The target is the glycine cleavage system H protein.

Target sequence: MLSASRLLARAVPRVGAYNASRSFATKFTPAHEYCKMDGNIATIGVTDFAAAALGDIVFVDLPEVGDDFDKGDSFGSVESVKAASDVYAPVGGTVVEINDVLSDEPGTINTAAETEGWFIKVEMSDSSDADELMDEAAYAKHCEDSS

Starting minibinder sequence: EERLELKAERNSLGLYMSVKKTTKEGESELRMFFDNEGKLIVLRYIGPDVTINKERAKELGVDIEELEEAYRNKDYEKLIELLIENFELIDKAQ

In silico complex, binder last:
């Protein structure tokens, strides 16, 4: 099934609020998901730390554009030779785009998890869902404590 | 009531297959991934309280060579049959 994400993906950066010093906020879960926010749109994936721990990824099960979920719900899964992991939503919302590259080249997560290897983009139902997530400093400490 | 869902998807690395059973008591699933050389590199059962890897599945009676042979012969009807049979074998043992 081909995603209709390009027809529905109307997420744009804020017009007139372009700042060279900050373009988005990044938040993290203890389970190694990230959430890059630009207005009400969140780009969700797994961190480089998680990708390294998983090893070579062979399959990614992603939702479809238009699917809804709550904060903390599983929205997909990752299969590797070494392990499998569910992926949980850092924020709730409606899927507006999926990364079609991962359907054919799941190893993109291993090489570029936090850039080209994003999983989904969601329109947040409640932007305050991100308030209790870890910032970058807290997440770095979390990784040190869990390794 | 009991529902079985089958999935098969090919990507650049090989073939993913799975069967998932949903009942009022929970969900269980068997996943397989074959690489482009015909090797079964992932066999994973996921139940409500347990996960079984390829080595444990072999101990329960799963014949890995039979699965790989069906895949190499492109006998996908047999491969689906074996997926369901091995899922039931493992699932009953739990």
């Amino acid at each position: 099934m081909l995603s209709a994400s390009r027809l529905l993906a109307r997420a744009v950066p804020r017009v007139g609020a372009y700042n060279a010093s900050r373009s988005f906020a990044t938040k993290f879960t203890p389970a190694h998901e990230y959430c890059k926010m630009d207005g009400n749109i969140a780009t969700i994936g797994v961190t480089d730390f998680a990708a390294a721990a998983l090893g070579d990824i062979v399959f990614v099960d992603l939702p479809e554009v238009g699917d809804d979920f709550d904060k903390g719900d599983s929205f997909g899964s990752v299969e590797s030779v070494k392990a499998a992991s569910d992926v949980y939503a850092p924020v709730g919302g409606t899927v507006v785009e999926i990364n079609d590259v991962l359907s054919d080249e799941p190893g993109t997560i291993n090489t570029a998890a936090e850039t080209e290897g994003w999983f989904i983009k969601v329109e947040m139902s409640d932007s305050s869902d991100a308030d209790e997530l870890m910032d970058e400093a807290a997440y770095a400490k979390h990784c040190e404590d869990s390794s | 009531e009991e529902r079985l869902e089958l999935k098969a998807e090919r990507n650049s690395l090989g073939l993913y297959m799975s069967v998932k059973k949903t009942t009022k008591e929970g969900e269980s699933e068997l996943r397989m991934f074959f690489d482009n050389e015909g090797k079964l590199i992932v066999l994973r059962y996921i139940g409500p309280d347990v996960t079984i890897n390829k080595e444990r599945a072999k101990e329960l009676g799963v014949d890995i060579e039979e699965l790989e042979e069906a895949y190499r012969n492109k006998d996908y009807e047999k491969l689906i049959e074996l997926l369901i049979e091995n899922f039931e074998l493992i699932d009953k043992a739990q």

All structures and binding effects described here are computed, and none has been measured.

The first candidate is E9L/F33L. In the starting binder, E9 on the first strand rests against target F59, and F33 on the third strand against target V58. Predicted affinity falls sharply. Both leucines keep those partners, and binder R44 gains a hydrogen bond to the backbone of target V81, but packing is lost elsewhere, at target V81, A84 and P106. The binder may sit differently, though neither mutation can be blamed alone.

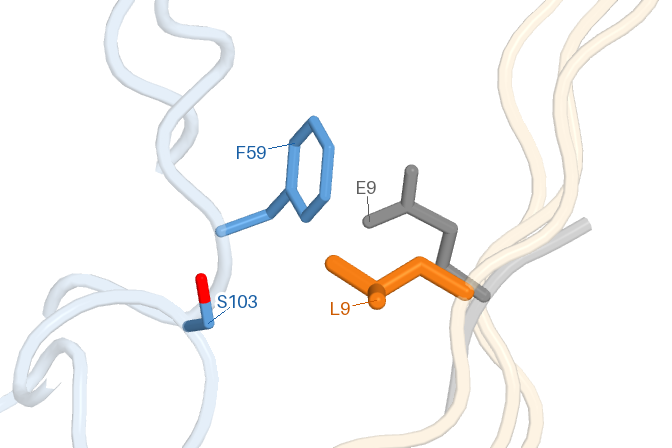
E9L near target F59 and S103, with the old side chain in gray, the new one in orange and target residues in blue. The close-ups each come from a single predicted structure, whose polar contacts are dashed; only those that persist from model to model count as bonds in the text.

E9F/N11M also begins from the starting design. Besides changing the contact with target F59, it replaces binder N11, which hydrogen-bonds to the backbone of target V58 and lies against target D104 and P106. Computed binding goes down steeply, and no reliable bound arrangement emerges. Methionine cannot reproduce asparagine's hydrogen bond, which may matter, as may the bulk of phenylalanine.

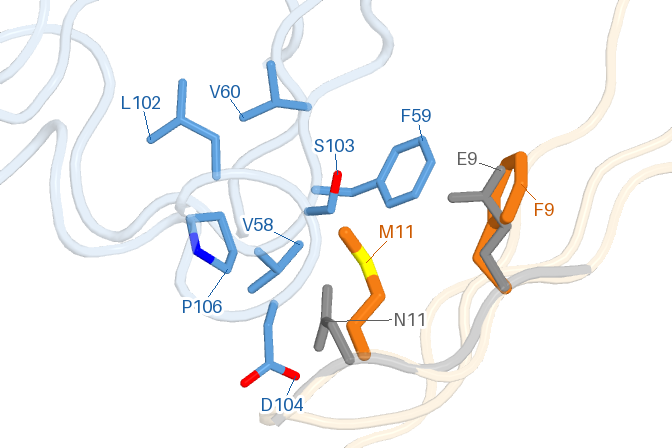
N11M and E9F, overlaid on the earlier design's pose, near target V58, F59, D104 and P106.

In S12V/F33Y, the binder ring touching target V58 gains a hydroxyl, and loop residue S12 loses one. That serine nestles against target D104, with hydrogen bonds involving both backbones. The pair is computed to be strongly unfavorable, leaving the binder's placement uncertain. A branched valine could disturb the loop, or tyrosine could bring a polar group into a nonpolar contact.

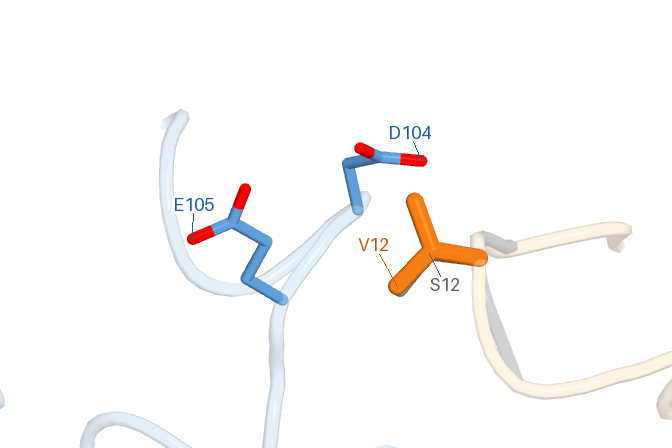
S12V, superimposed on the earlier pose, beside target D104 and E105.

N11L/S12H changes two binder neighbors that hydrogen-bond to target V58 and D104, respectively. Predicted affinity falls far below that of the starting design. The modelled complex is too uncertain to show new contacts, but this turn plausibly needs small polar side chains to approach the target backbone.

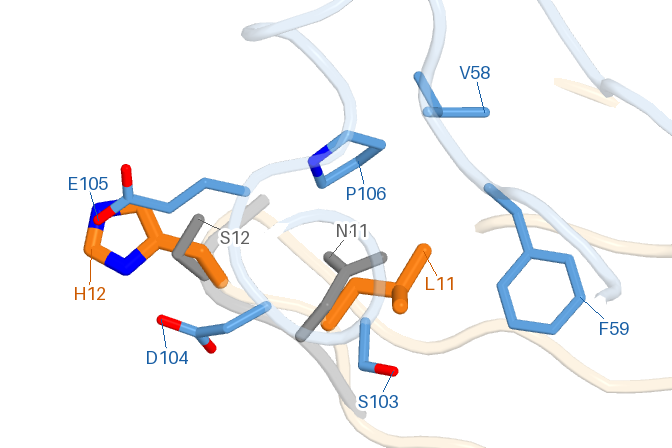
N11L and S12H, placed on the earlier pose, with target V58, D104, E105 and P106.

Next comes E9Q/S28T. Binder E9 touches target F59, while S28, on the third strand, has no lasting contact with the target. Predicted affinity rises, and this candidate becomes the running best, with both mutations carried forward. Q9 still touches F59 and T28 finds no steady partner, so the contacts do not explain the gain. Removing a negative charge near an acidic target surface may help, but a contribution from threonine, which suits strands, is also possible.

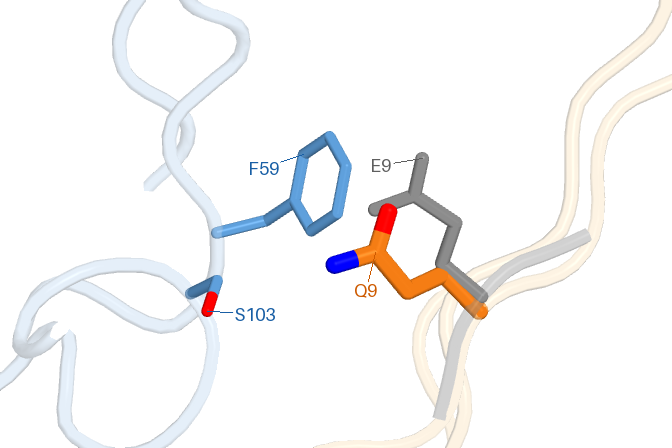
E9Q alongside target F59 and S103.

N11I/F33M alters two contacts with target V58: the hydrogen bond from binder N11 and the packing of binder F33. Against the new running best, computed binding goes down a long way, and the binder has no dependable placement. Isoleucine's side chain cannot hydrogen-bond, a likely cost, although swapping a rigid ring for flexible methionine could add to it.

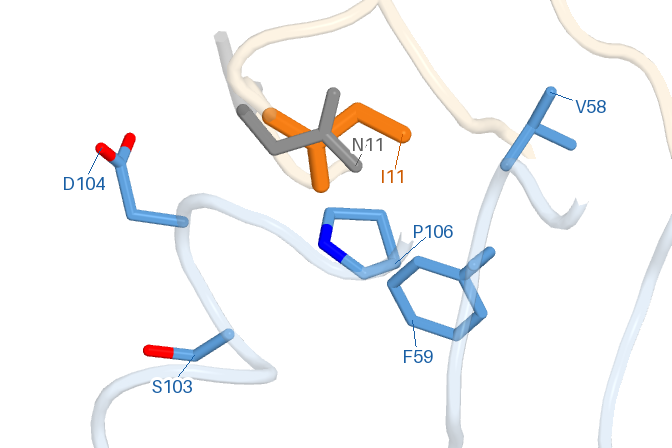
N11I, overlaid on the earlier pose, among target V58, F59, D104 and P106.

S12Y/R31L replaces the binder serine bonded to target D104 and the third-strand arginine that forms a salt bridge with target E79. This combination is computed to be highly unfavorable. Neither new residue keeps a steady hold on the target, and binder L13 and R44 lose their packing against target V58 and A84, respectively. Giving up polar anchors in two separate places probably accounts for the drop.

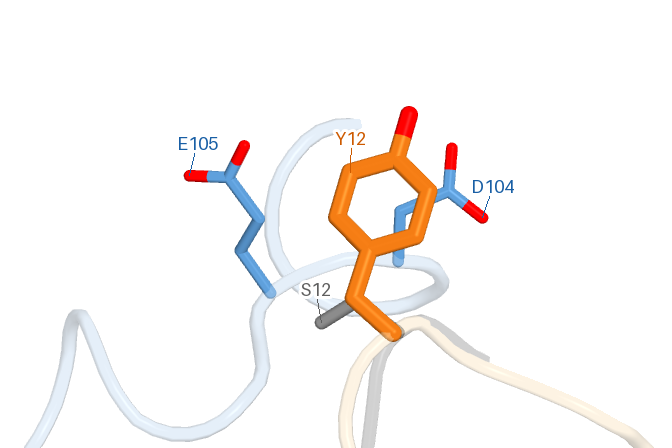
S12Y next to target D104 and E105.

With N11S/S12P, the binder residues bonded to target V58 and D104 become serine and proline. There is a large fall in predicted affinity, with no trustworthy model of the complex. Small size alone seems insufficient here. Serine may not reach as far as asparagine, while proline restricts the loop and has neither a hydroxyl nor a backbone NH to donate a hydrogen bond.

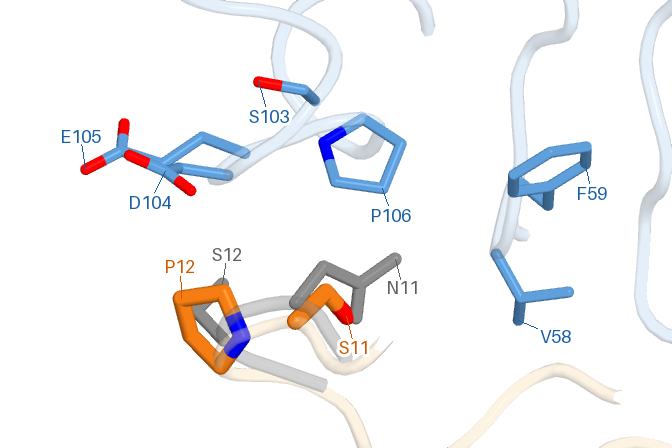
N11S and S12P with target V58, D104, E105 and P106.

N11T/L13E exchanges the asparagine bonded to the target backbone and binder loop residue L13, which lies against target V58 and P106. Computed binding goes down markedly, and where the binder would sit is unclear. Threonine is polar but may not match asparagine's geometry, and glutamate would bring a charge to a nonpolar patch near the target's acidic D104 and E105.

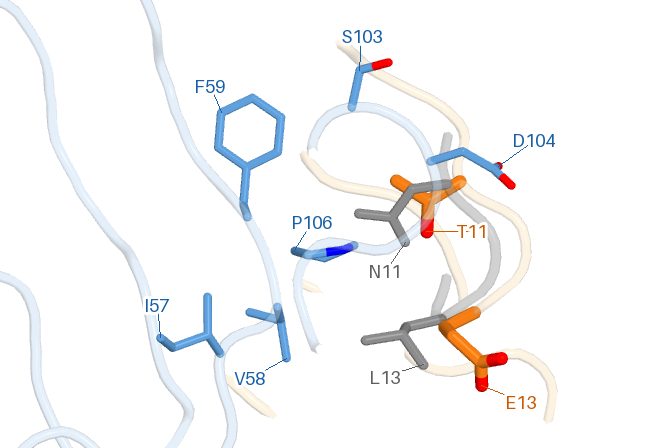
N11T and L13E, superimposed on the earlier pose, near target I57, V58, D104 and P106.

R31K/R44E changes both binder arginines that pair with target E79. In the running best, R44 on the fourth strand also hydrogen-bonds to the backbone of target S80 and touches target A83 and A84. Predicted affinity falls steeply. K31 preserves its salt bridge, whereas E44 puts a negative charge beside E79, and binder V42 loses contact with that same glutamate. Charge reversal at position 44 is therefore the likelier cause, although it is not tested alone.

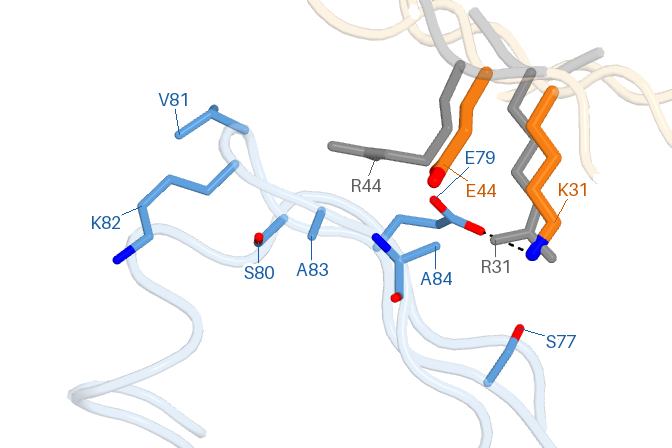
R44E and R31K around target E79, S80, A83 and A84.

In K7E/L13E, glutamates replace the first-strand lysine that forms a salt bridge with target D61 and the leucine touching target V58 and P106. The result is computed to be very unfavorable. Binder E7 loses the salt bridge and only grazes target F59, while E13 keeps P106 but loses V58. Added negative charge probably suits this acidic surface poorly, and a new hydrogen bond from binder R44 to the backbone of target K82 does not make up the difference.

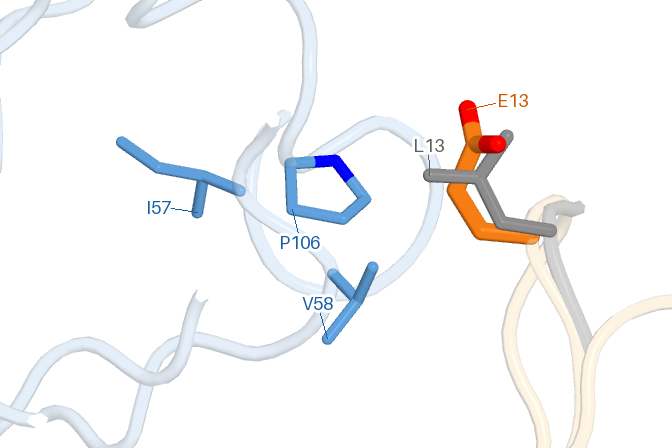
L13E beside target I57, V58 and P106.

E29S/I41L combines a mutation at binder E29, a third-strand residue with no stable target contact, with one at I41, which meets target V81 from the fourth strand. Computed binding goes up, so both mutations join the running best. L41 still meets V81, S29 has no steady partner, and binder L13 and R44 stop packing against target V58 and A84. These contacts offer no clear explanation. Leucine may fit better, or shedding another negative charge may reduce repulsion at a distance.

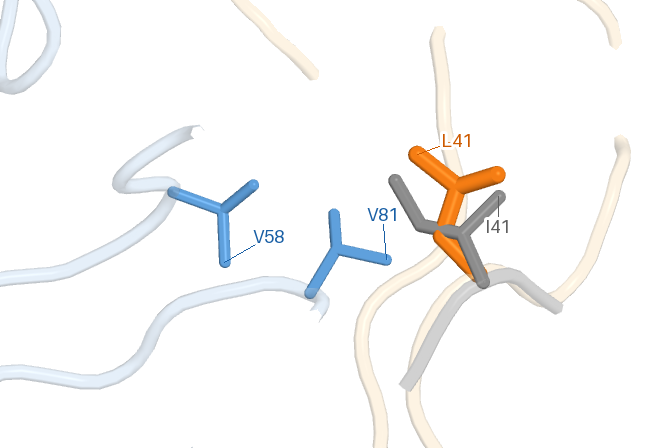
I41L near target V58 and V81.

N11Q/F33M lengthens the binder amide that bonds to the backbone of target V58 and replaces the ring resting on that valine. Predicted affinity falls greatly relative to the running best, and no convincing bound position is found. Glutamine retains the amide chemistry, so exact reach may matter. However, F33M is never tested alone and could also be responsible.

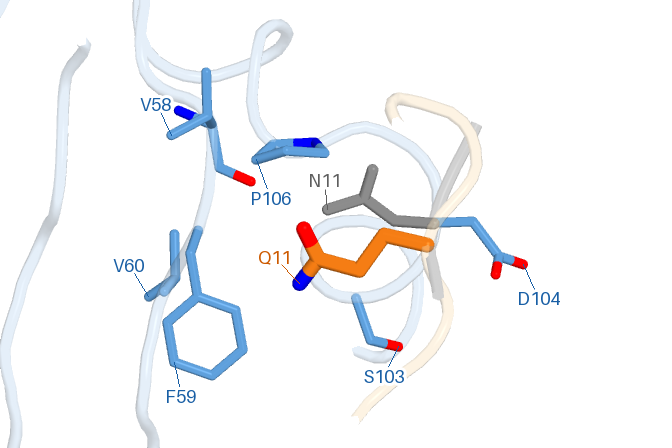
N11Q among target V58, F59, D104 and P106.

V42L/R44A acts on the binder's fourth strand. V42 touches target E79, while R44 forms a salt bridge with it, touches target A83 and now hydrogen-bonds to the backbones of target S80 and V81. The pair is computed to be strongly unfavorable. L42 keeps its contact, but A44 merely brushes target A84. Binder R31 picks up target S77 and D86, yet binder N11 and S12 lose some of their hold on target P106 and D104. Losing the arginine's network probably loosens the wider interface.

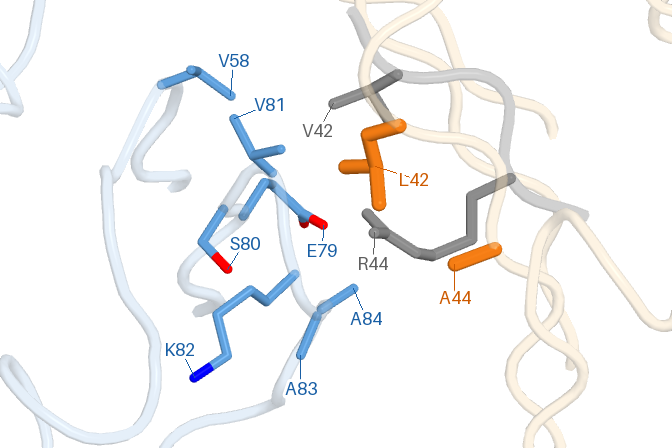
R44A and V42L with target E79, S80, V81, A83 and A84.

Q9A/L41I shortens the binder side chain on target F59 and restores isoleucine at the contact with target V81. Predicted affinity is essentially unchanged, and the running best stays as it is. A9 still reaches F59, I41 lightly contacts target V58 and V81, and binder S12 gains a hydrogen bond to target E105. The glutamine amide seems dispensable and either residue acceptable at position 41, unless opposing effects cancel.

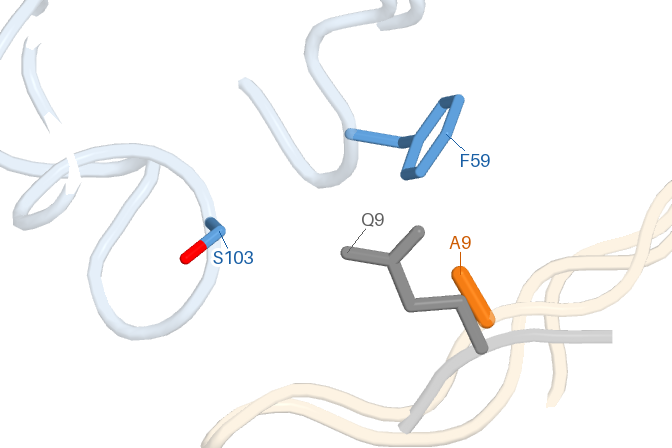
Q9A beside target F59 and S103.

M17I/R44A changes binder M17, a second-strand residue without a persistent target contact, together with the arginine that engages target E79, S80, V81 and A83. Computed binding goes down sharply. I17 makes no steady contact either, and A44 only skims target A84. Despite some new contacts, including a salt bridge from binder R31 to target D86, binder N11 and S12 again lose interactions at target D104 and P106. Similar losses in both candidates containing R44A point to the arginine as the probable cause.

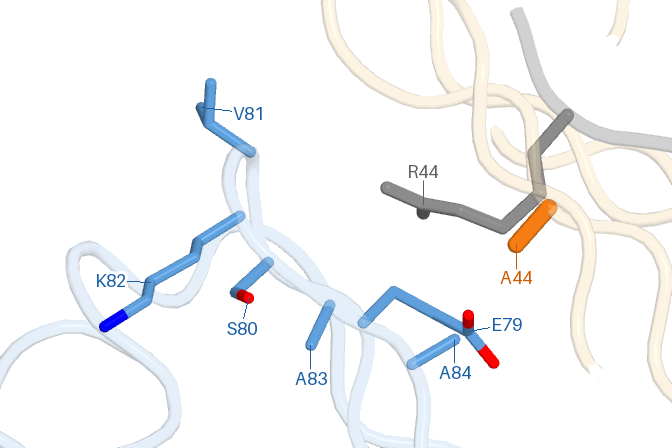
R44A near target E79, S80, V81, A83 and A84.

The best design overall is E9Q/S28T/E29S/I41L. Its predicted affinity is far above that of the starting design, and its interface is modelled with confidence.

Final sequence: EERLELKAQRNSLGLYMSVKKTTKEGETSLRMFFDNEGKLLVLRYIGPDVTINKERAKELGVDIEELEEAYRNKDYEKLIELLIENFELIDKAQ

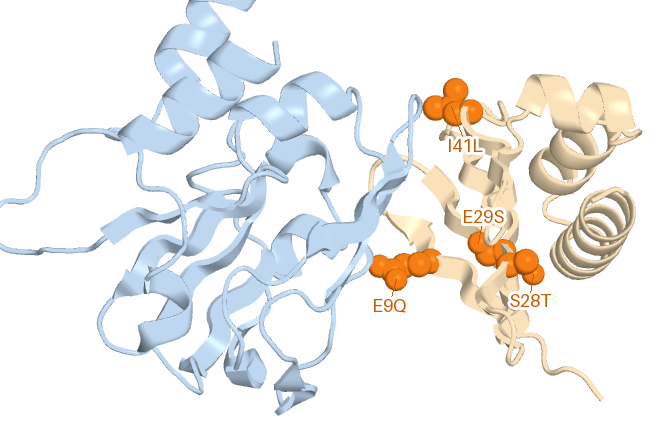
The whole final complex, with the target in pale blue, the binder in pale orange and the side chains of E9Q/S28T/E29S/I41L as orange spheres.

The predictions favor a binder that keeps two polar anchors. One is asparagine at position 11 with serine at 12, hydrogen-bonded to the backbone of target V58 and to target D104. The other is arginine at 44, which pairs with target E79 and bonds to the backbones of target S80 and V81. Positive side chains at binder positions 7 and 31 complement target D61 and E79. Because every candidate carries two mutations, these individual roles remain inferences.

Around those anchors, the favored design packs binder L13 against target P106, F33 against target V58, Y16 against target F59 and E79, and V42 against target E79. There appears to be more freedom at binder position 41, with leucine or isoleucine by target V81, and at position 9, with neutral glutamine or alanine on target F59. Both gains in computed binding accompany the removal of a binder glutamate. The predictions argue against adding acidic residues at positions 7, 13 or 44, trimming R44, or replacing N11, S12 or F33, even with side chains that look chemically similar.